# Antibody side chains against a Microbacterium recombinase protein

The target was a resolvase/invertase-type recombinase catalytic domain-containing protein from Microbacterium.

Target sequence: MYSFALDQYGGSAQAWGRALAHREVADAIATLEQAGATLVSLVDATDWRSEGFRALHEMLARVRDDTGAQVGSLRIRQWELEGSE

Starting antibody Fv, with heavy (HC) and light (LC) chains each numbered sequentially: VH: QVQLVESGGGVVRPGRSLRLSCAASGFTVGNYIMNWVRQAPGKGLEWVAYILNDGGKKYYRDSVKGRFTISRDDSKNTLYLQMNSLRTEDTAVYYCARLTFQLVSPSIPAFTIDVWGLGTTVTVSS VL: DIVMTQSPLSLSVTPGEPASISCRSSQSLLNSDGKTVFDWYLQKPGHSPQLLIYLVSNRASGVPDRFSGSGSGTEYTLKISRVEAEDVGVYYCMQIWRGIITFGQGTKLEIK

Folding the sequences together gives this model.
């Protein structure tokens, strides 16, 4: 869709490509932050449970932390896109 | 338990090279933004470099560009700093540090350096 | 390049008294979306640094409520309402702007 639309209008492909990338990065950040909020709640809910929930709690905490790292990388990439404007 | 342990520091002459290592435990270095931060004797903290988790893009302070290389080996869960053409002003304690975008209750996400190593000392002198 | 300037560079405080440390950036730290990356770290004598305050005003886990942070744009402040002996060390502000991390010079806090 996006590559075809840029070619079709004859506009600057780099300008369209940067605008698309900026929007995709922003959408990814928003989605991951929403998922992160759910993960925080799930980690809290499993914290005081029996030994049977210990593995789930640890796995959820790892996924929460990994999600944060992904958001961090996307934020740095977002700043690069802003700086290239 | 999350831990970072640096090694490879020492005393070297200007113009020589050193390679620092940082062994991580309790997490996978390839999943995080990993940093080197240094502290000259009696001075403050100074960021040196970091490497991104997504594709390994590397960022450096201007004064070390072209001389230092950050890298990681995911199979050894280890971060590295290759330091070439060392200068007396590179004398410092070097910390390995984990940068993350912290997702915590009440879900106020922000960048933090949440894990610091113990440091390894590099002395560059004639 | 962003320069982070802390003041004072050193202070001596009587236990129980307040302390205030400022950090000024050479330019605004606001991103286009109004968000700022700004933290405070404490390095106790003989230890590695540790996170104290993140995103200007949020206390890290285990940090007492006598610590508070505030500020925006180019001016940021860390306040300790009642200084205790365990608060001794060097305080650093830290920011990230366009992927570059910068620390302030540090403020040494001592007990009188």
């Amino acid at each position: 869709m996006y590559s075809f639309a840029l070619d079709q209008y004859g506009g600057s492909a780099q300008a369209w490509g940067r605008a698309l990338a900026h929007r995709e990065v922003a959408d990814a950040i928003a989605t991951l932050e929403q998922a992160g909020a759910t993960l925080v709640s799930l980690v809290d809910a499993t914290d005081w449970r029996s030994e049977g929930f210990r593995a789930l709690h640890e796995m959820l905490a790892r996924v929460r932390d990994d999600t944060g790292a992904q958001v961090g990388s996307l934020r740095i990439r977002q700043w690069e896109l802003e700086g290239s404007e | 338990q999350v831990q970072l342990v640096e090694s490879g520091g020492g005393v070297v002459r200007p113009g020589r090279s050193l390679r620092l290592s940082c062994a991580a435990s309790g997490f996978t270095v390839g999943n995080y933004i990993m940093n080197w931060v240094r502290q000259a004797p009696g001075k403050g903290l100074e960021w040196v470099a970091y490497i991104l988790n997504d594709g390994g893009k590397k960022y450096y302070r201007d004064s070390v560009k072209g001389r230092f290389t950050i890298s990681r080996d995911d199979s050894k869960n280890t971060l590295y700093l290759q330091m070439n053409s060392l200068r007396t002003e590179d004398t410092a304690v070097y910390y390995c540090a984990r940068l993350t975008f912290q997702l915590v209750s009440p879900s106020i996400p922000a960048f933090t350096i949440d894990v610091w190593g113990l440091g390894t000392t590099v002395t560059v002198s004639s | 390049d962003i320069v982070m300037t802390q003041s004072p560079l050193s202070l001596s405080v009587t236990p129980g008294e307040p302390a205030s440390i400022s950090c000024r950036s050479s330019q605004s730290l606001l991103n286009s979306d109004g968000k700022t990356v700004f933290d405070w770290y404490l390095q106790k004598p003989g230890h590695s640094p540790q996170l104290l305050i993140y995103l200007v005003s949020n206390r890290a886990s285990g940090v007492p409520d006598r610590f508070s942070g505030s500020g925006s744009g180019t001016e940021y402040t860390l306040k300790i309402s009642r200084v205790e002996a365990e608060d001794v060390g060097v305080y650093y502000c830290m920011q990230i702007w366009r992927g570059i991390i910068t620390f302030g010079q540090g403020t040494k806090l001592e007990i009188k």

None of these binders was made or tested, and all structures and binding effects were predicted.

## The HC loops along the target helix

Step 1 combined HC Tyr59Asn and HC Phe101Gln (residues without a chain label are the target's). The tyrosine had touched Ile76 and hydrogen-bonded to Glu80, while the phenylalanine lay on Gly68, Val71 and Gly72. Set against the parent, meaning the best design so far, the variant was a weaker predicted binder and was dropped. It could not be placed reliably on the target, so contacts offered no explanation.

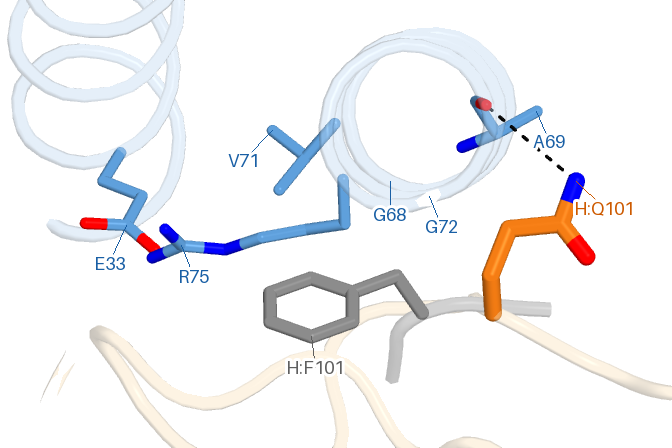
HC Phe101Gln near Gly68, Val71 and Gly72, with the old side chain gray, the new one orange and target residues blue. Only one of the repeated predictions is pictured each time, with dashes for its possible hydrogen bonds; some don't hold up in repeat predictions, and the text doesn't count them.

Step 2 paired HC Tyr50Thr with HC Leu103Val. The tyrosine had rested on Ile76, and the leucine on Arg64, Thr67 and Gly68. The mutant was expected to bind less avidly than the parent and was discarded. No dependable pose emerged, though both shorter side chains may have covered less surface.

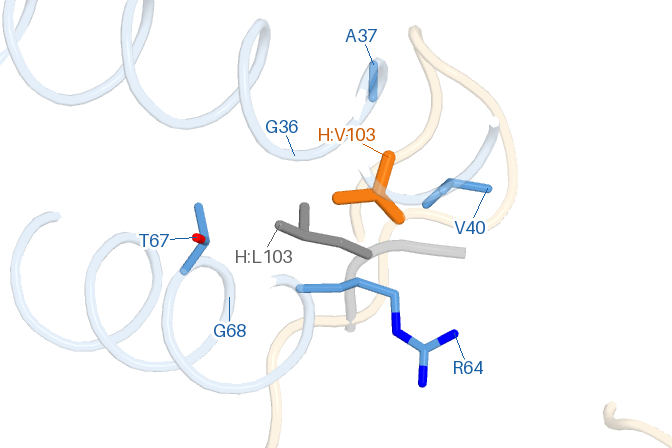
HC Leu103Val beside Arg64, Thr67 and Gly68.

Step 3 made HC Phe101Tyr and HC Leu103Phe, whose predecessors had covered the helix from Arg64 to Gly72. As modeled, the pair appeared to enhance binding, and it became the parent. The tyrosine added a hydrogen bond to Glu33 and contact with Arg75, while the phenylalanine added Glu33, Gly36 and Val71. Glycines leave shallow patches on helices, which probably suited a broad ring, but neither edit was tried alone.

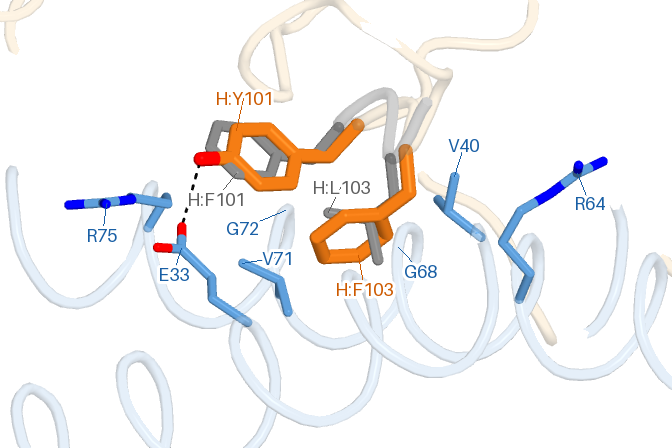
HC Leu103Phe and HC Phe101Tyr among Glu33, Arg64, Gly68, Val71 and Arg75.

Step 4 introduced HC Asn31Ile and HC Asn53Gly. The first asparagine had grazed Asp66 and Ala69, and the second had hydrogen-bonded to Ser73. The variant was a stronger predicted binder than the parent and replaced it. The isoleucine lay against Asp66, and the glycine bonded to Ser73 through its backbone. HC Tyr32 gained a hydrogen bond to Asp66, and HC Ile33 and HC Leu52 met Ser73, although HC Asp54 lost a backbone bond to Arg77. The loops may have settled closer to the helix.

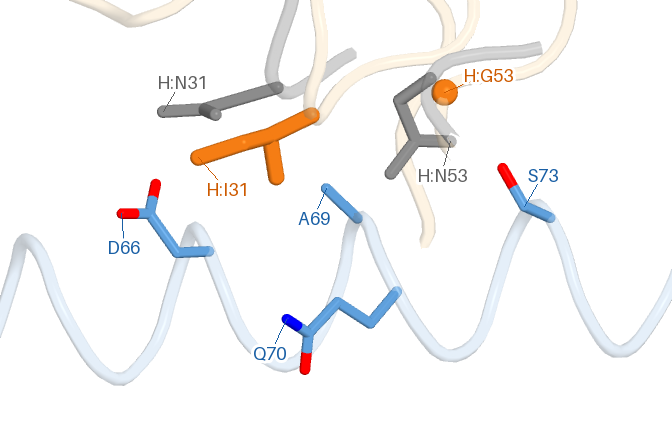
HC Asn53Gly and HC Asn31Ile with Asp66, Ala69 and Ser73.

Step 5 tried HC Tyr32Leu and HC Asp54Glu. The tyrosine had engaged Asp66 and Ala69, and the aspartate had formed a salt bridge with Arg77. The mutant was expected to bind less avidly, so the parent stayed. The leucine only brushed Ala69, and the glutamate Ser73. Losing those polar contacts plausibly loosened the fit.

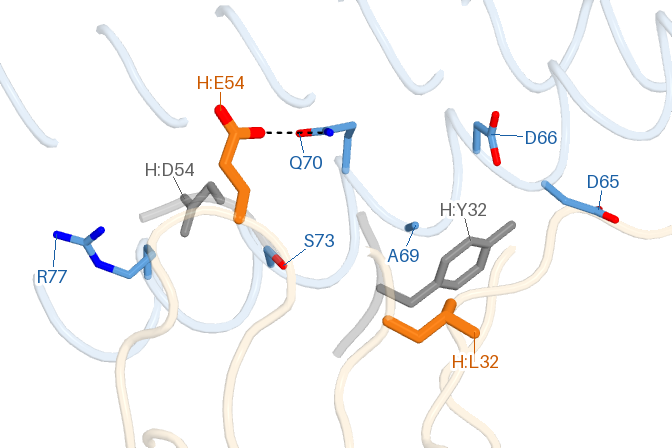
HC Tyr32Leu and HC Asp54Glu near Asp66, Ala69, Ser73 and Arg77.

Step 6 combined HC Asp54Ile, at the Arg77 salt bridge, with LC Asn31His, at a contact with Trp79. In the model, binding appeared essentially unaffected, and neither edit was kept. The isoleucine met Gln70 and the histidine retained Trp79. Either the bridge was dispensable or new contacts from HC Lys57 and LC Lys35 compensated.

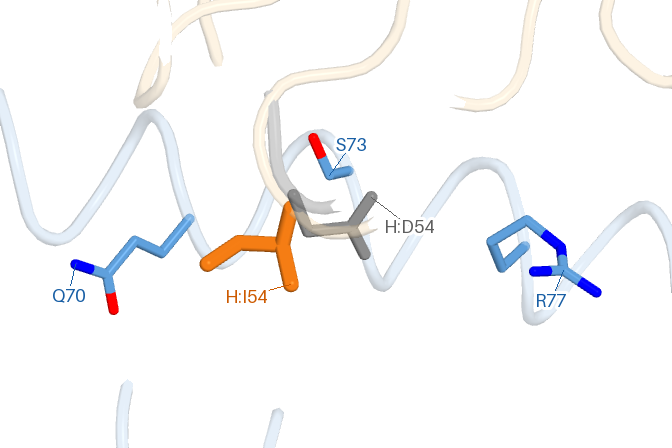
HC Asp54Ile with Gln70, Ser73 and Arg77.

Step 7 made HC Ile33Val and HC Tyr101Gln. The isoleucine had touched Gly72 and Ser73, while the tyrosine bonded to Glu33 and covered Val71 and Gly72. The variant was predicted to be about equivalent to the parent, which was retained. The valine touched Ser73 and Ile76, and the glutamine hydrogen-bonded to Glu33, Arg75 and, backbone to backbone, Gly68. Polar contacts may have made up for the missing ring.

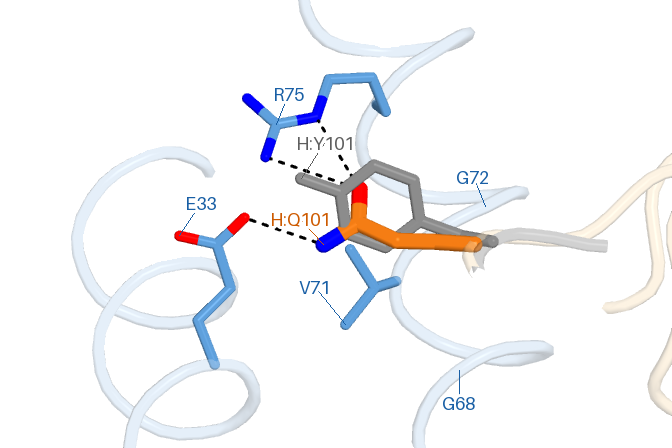
HC Tyr101Gln among Glu33, Gly68, Val71 and Arg75.

Step 8 paired HC Lys57Ile with LC Asn31His. The lysine had formed a salt bridge with Glu80, and the asparagine had touched Trp79. The mutant was expected to bind much as the parent did and was not adopted. The isoleucine leaned on Arg77, the histidine kept Trp79, and LC Lys35 reached Arg75 and Trp79, perhaps offsetting the lost bridge.

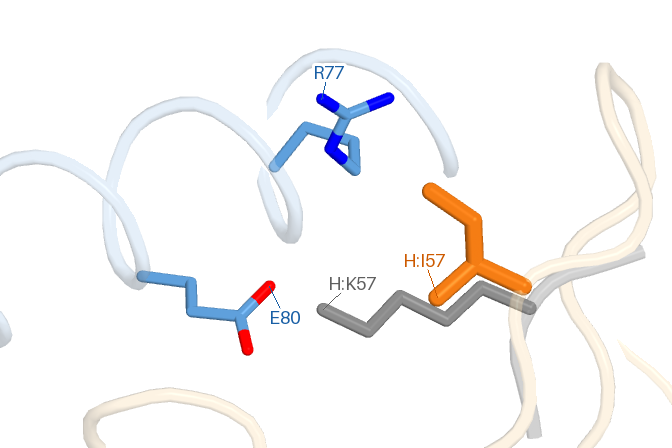
HC Lys57Ile beside Arg77 and Glu80.

## The third HC loop and its surroundings

Step 9 introduced HC Ile33Asn and HC Val104Tyr. The isoleucine had covered Gly72 and Ser73, whereas the valine scarcely reached Val40. As modeled, the edits appeared to impair binding and were dropped. The asparagine hydrogen-bonded to Ser73, but the tyrosine found no lasting partner. Three neighbors, HC Ile31, HC Leu52 and HC Gly53, lost contacts, suggesting that the new bond did not repay a disturbed fit.

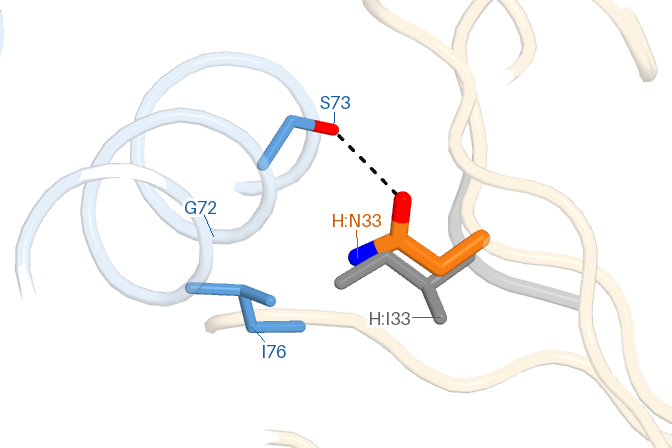
HC Ile33Asn with Gly72, Ser73 and Ile76.

Step 10 combined HC Asp54Glu and HC Thr100His. The aspartate had paired with Arg77, and the threonine had skimmed Asp65, Gly68 and Ala69. This variant was a stronger predicted binder and became the parent. The histidine lay against Asp65 and Ala69 and hydrogen-bonded to the Asp65 backbone, while LC Lys35 gained a salt bridge with Glu33. Since the glutamate made no stable contact, the histidine's longer reach was the likelier cause, though it was not isolated.

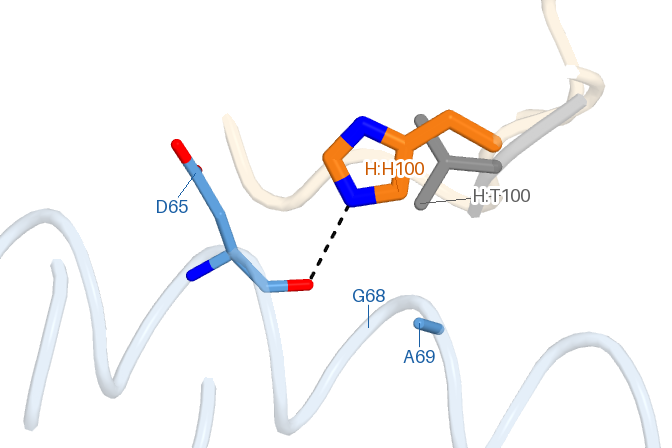
HC Thr100His near Asp65, Gly68 and Ala69.

Step 11 tried HC Phe103Arg and LC Ser32Gly. The phenylalanine had spanned Glu33, Gly36, Arg64, Thr67, Gly68 and Val71, and the serine had hydrogen-bonded to Glu82. The mutant was expected to bind less avidly than the parent and was set aside. The glycine held Glu82 through its backbone, and the arginine bridged to Glu33 and touched Ala37. A charge pair apparently could not replace the ring's broad packing.

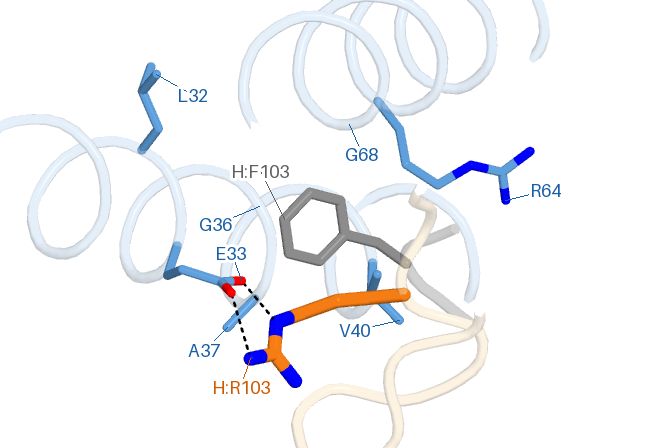
HC Phe103Arg among Glu33, Gly36, Ala37 and Arg64.

## The LC loops and the HC aromatic residues

Step 12 made LC Asn31Gly and LC Ile96Leu, both at contacts with Trp79. Modeled binding appeared about unchanged, and the parent stayed. The glycine lost touch with the target, while the leucine kept Trp79 and added Ile76, so the two effects may have canceled.

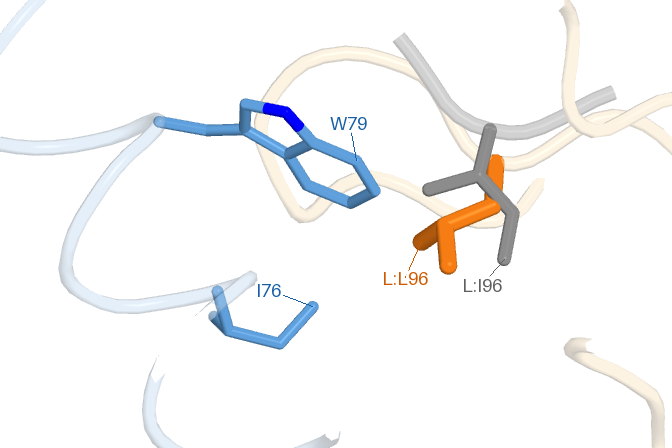
LC Ile96Leu beside Ile76 and Trp79.

Step 13 paired HC Tyr59Arg with HC Phe103Ser. The tyrosine had engaged Ile76 and Glu80, and the phenylalanine the patch around Gly36 and Gly68. Set against the parent, the variant was a far weaker predicted binder and was rejected. The arginine formed a salt bridge with Glu80, but the serine held nothing consistently, and HC His100 lost its bond to Asp65. Removing both rings probably sacrificed too much packing.

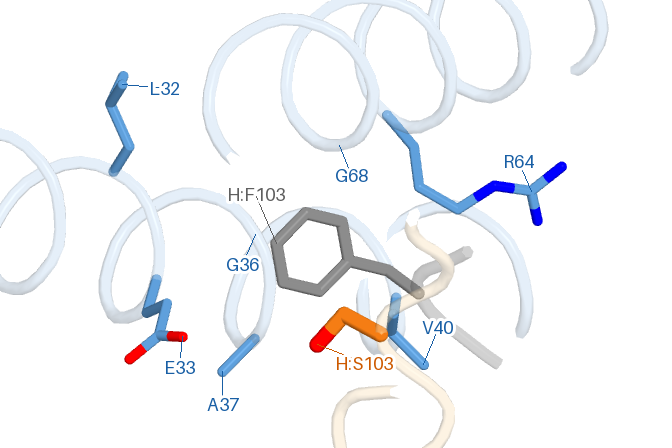
HC Phe103Ser near Glu33, Gly36, Arg64 and Gly68.

Step 14 combined HC Phe103Tyr, on that same patch, with LC Asn31His, at the Trp79 contact. The mutant was expected to bind less avidly than the parent and was not kept. The tyrosine touched Gly36, Val40 and Arg64 but gave up Glu33, Thr67, Gly68 and Val71. The histidine retained Trp79 and had appeared in two neutral variants, so the likelier cause was the added hydroxyl displacing the ring.

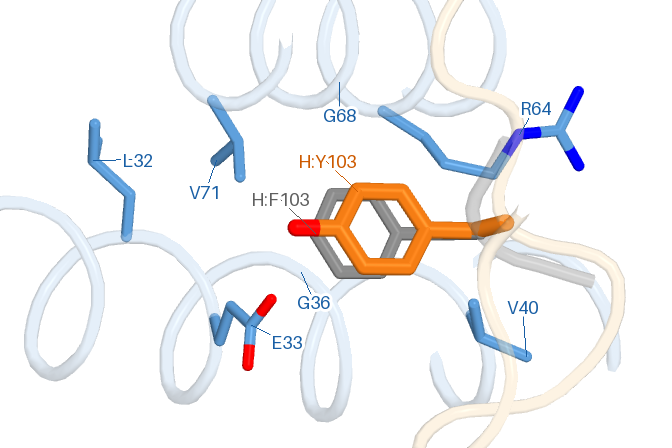
HC Phe103Tyr with Gly36, Val40, Arg64 and Val71.

Step 15 introduced HC Tyr101Asp and LC Asp33Gln. The tyrosine had hydrogen-bonded to Glu33 and Arg75 and covered Val71 and Gly72, while the LC aspartate bridged to Arg75. As modeled, the pair appeared to impair binding severely and was discarded. The new HC aspartate paired with Arg75 but left Glu33 unengaged, and the glutamine merely grazed Gln78. Repulsion from Glu33 and loss of the LC bridge may both have contributed.

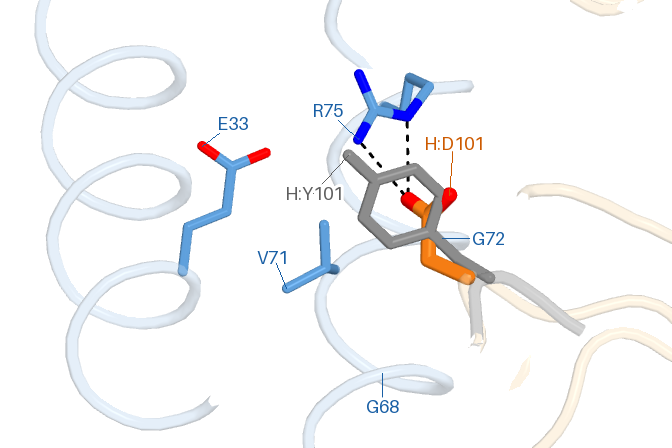
HC Tyr101Asp among Glu33, Gly68, Val71 and Arg75.

Step 16 made HC Phe103Lys and LC Asp33Tyr, replacing the ring over Gly36 and Gly68 and the charge partner of Arg75. The variant was a far weaker predicted binder than the parent, which stayed. The lysine hardly reached Glu33 and Ala37, the tyrosine hydrogen-bonded to Gln78, and HC His100 let go of Asp65. Losing both ring packing and a salt bridge was the probable cause.

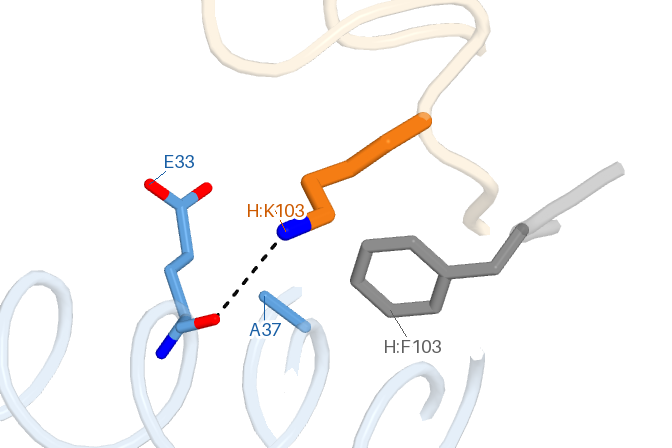
HC Phe103Lys near Glu33 and Ala37, with the old binder laid onto the new pose.

## The whole interface

The best design came from step 10 and carried HC Asn31Ile, HC Asn53Gly, HC Asp54Glu, HC Thr100His, HC Phe101Tyr and HC Leu103Phe. It was predicted to bind far better than the start, with moderate confidence in its modeled interface.

Final sequence: VH: QVQLVESGGGVVRPGRSLRLSCAASGFTVGIYIMNWVRQAPGKGLEWVAYILGEGGKKYYRDSVKGRFTISRDDSKNTLYLQMNSLRTEDTAVYYCARLHYQFVSPSIPAFTIDVWGLGTTVTVSS VL: DIVMTQSPLSLSVTPGEPASISCRSSQSLLNSDGKTVFDWYLQKPGHSPQLLIYLVSNRASGVPDRFSGSGSGTEYTLKISRVEAEDVGVYYCMQIWRGIITFGQGTKLEIK

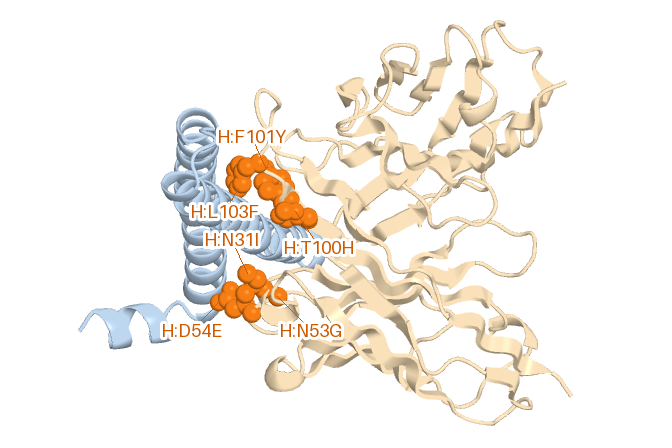
The whole final complex, with the target pale blue, the binder pale orange and side chains that differ from the start as orange spheres.

The predictions favored rings laid over the target's glycine-bearing helical surface, although paired edits made each assignment an inference. Phenylalanine suited HC 103. At HC 101 they favored tyrosine, able to bond to both Glu33 and Arg75, with glutamine tolerated in one pairing. Histidine at HC 100 reached Asp65. Along Asp66 to Ser73, the preferred set was HC Ile31, HC Tyr32, a branched hydrophobic residue at HC 33 and HC Gly53. HC Tyr50 and HC Tyr59 on Ile76, and LC Asp33 opposite Arg75, appeared worth keeping, while HC Phe111 spanned Gly72 to Trp79 but was never varied.

HC 54, HC 57 and LC 31 appeared more permissive. The predictions disfavored small, charged or hydroxyl-bearing residues at HC 103, an acid at HC 101 combined with loss of LC Asp33, and generally the exchange of broad packing for a lone polar contact.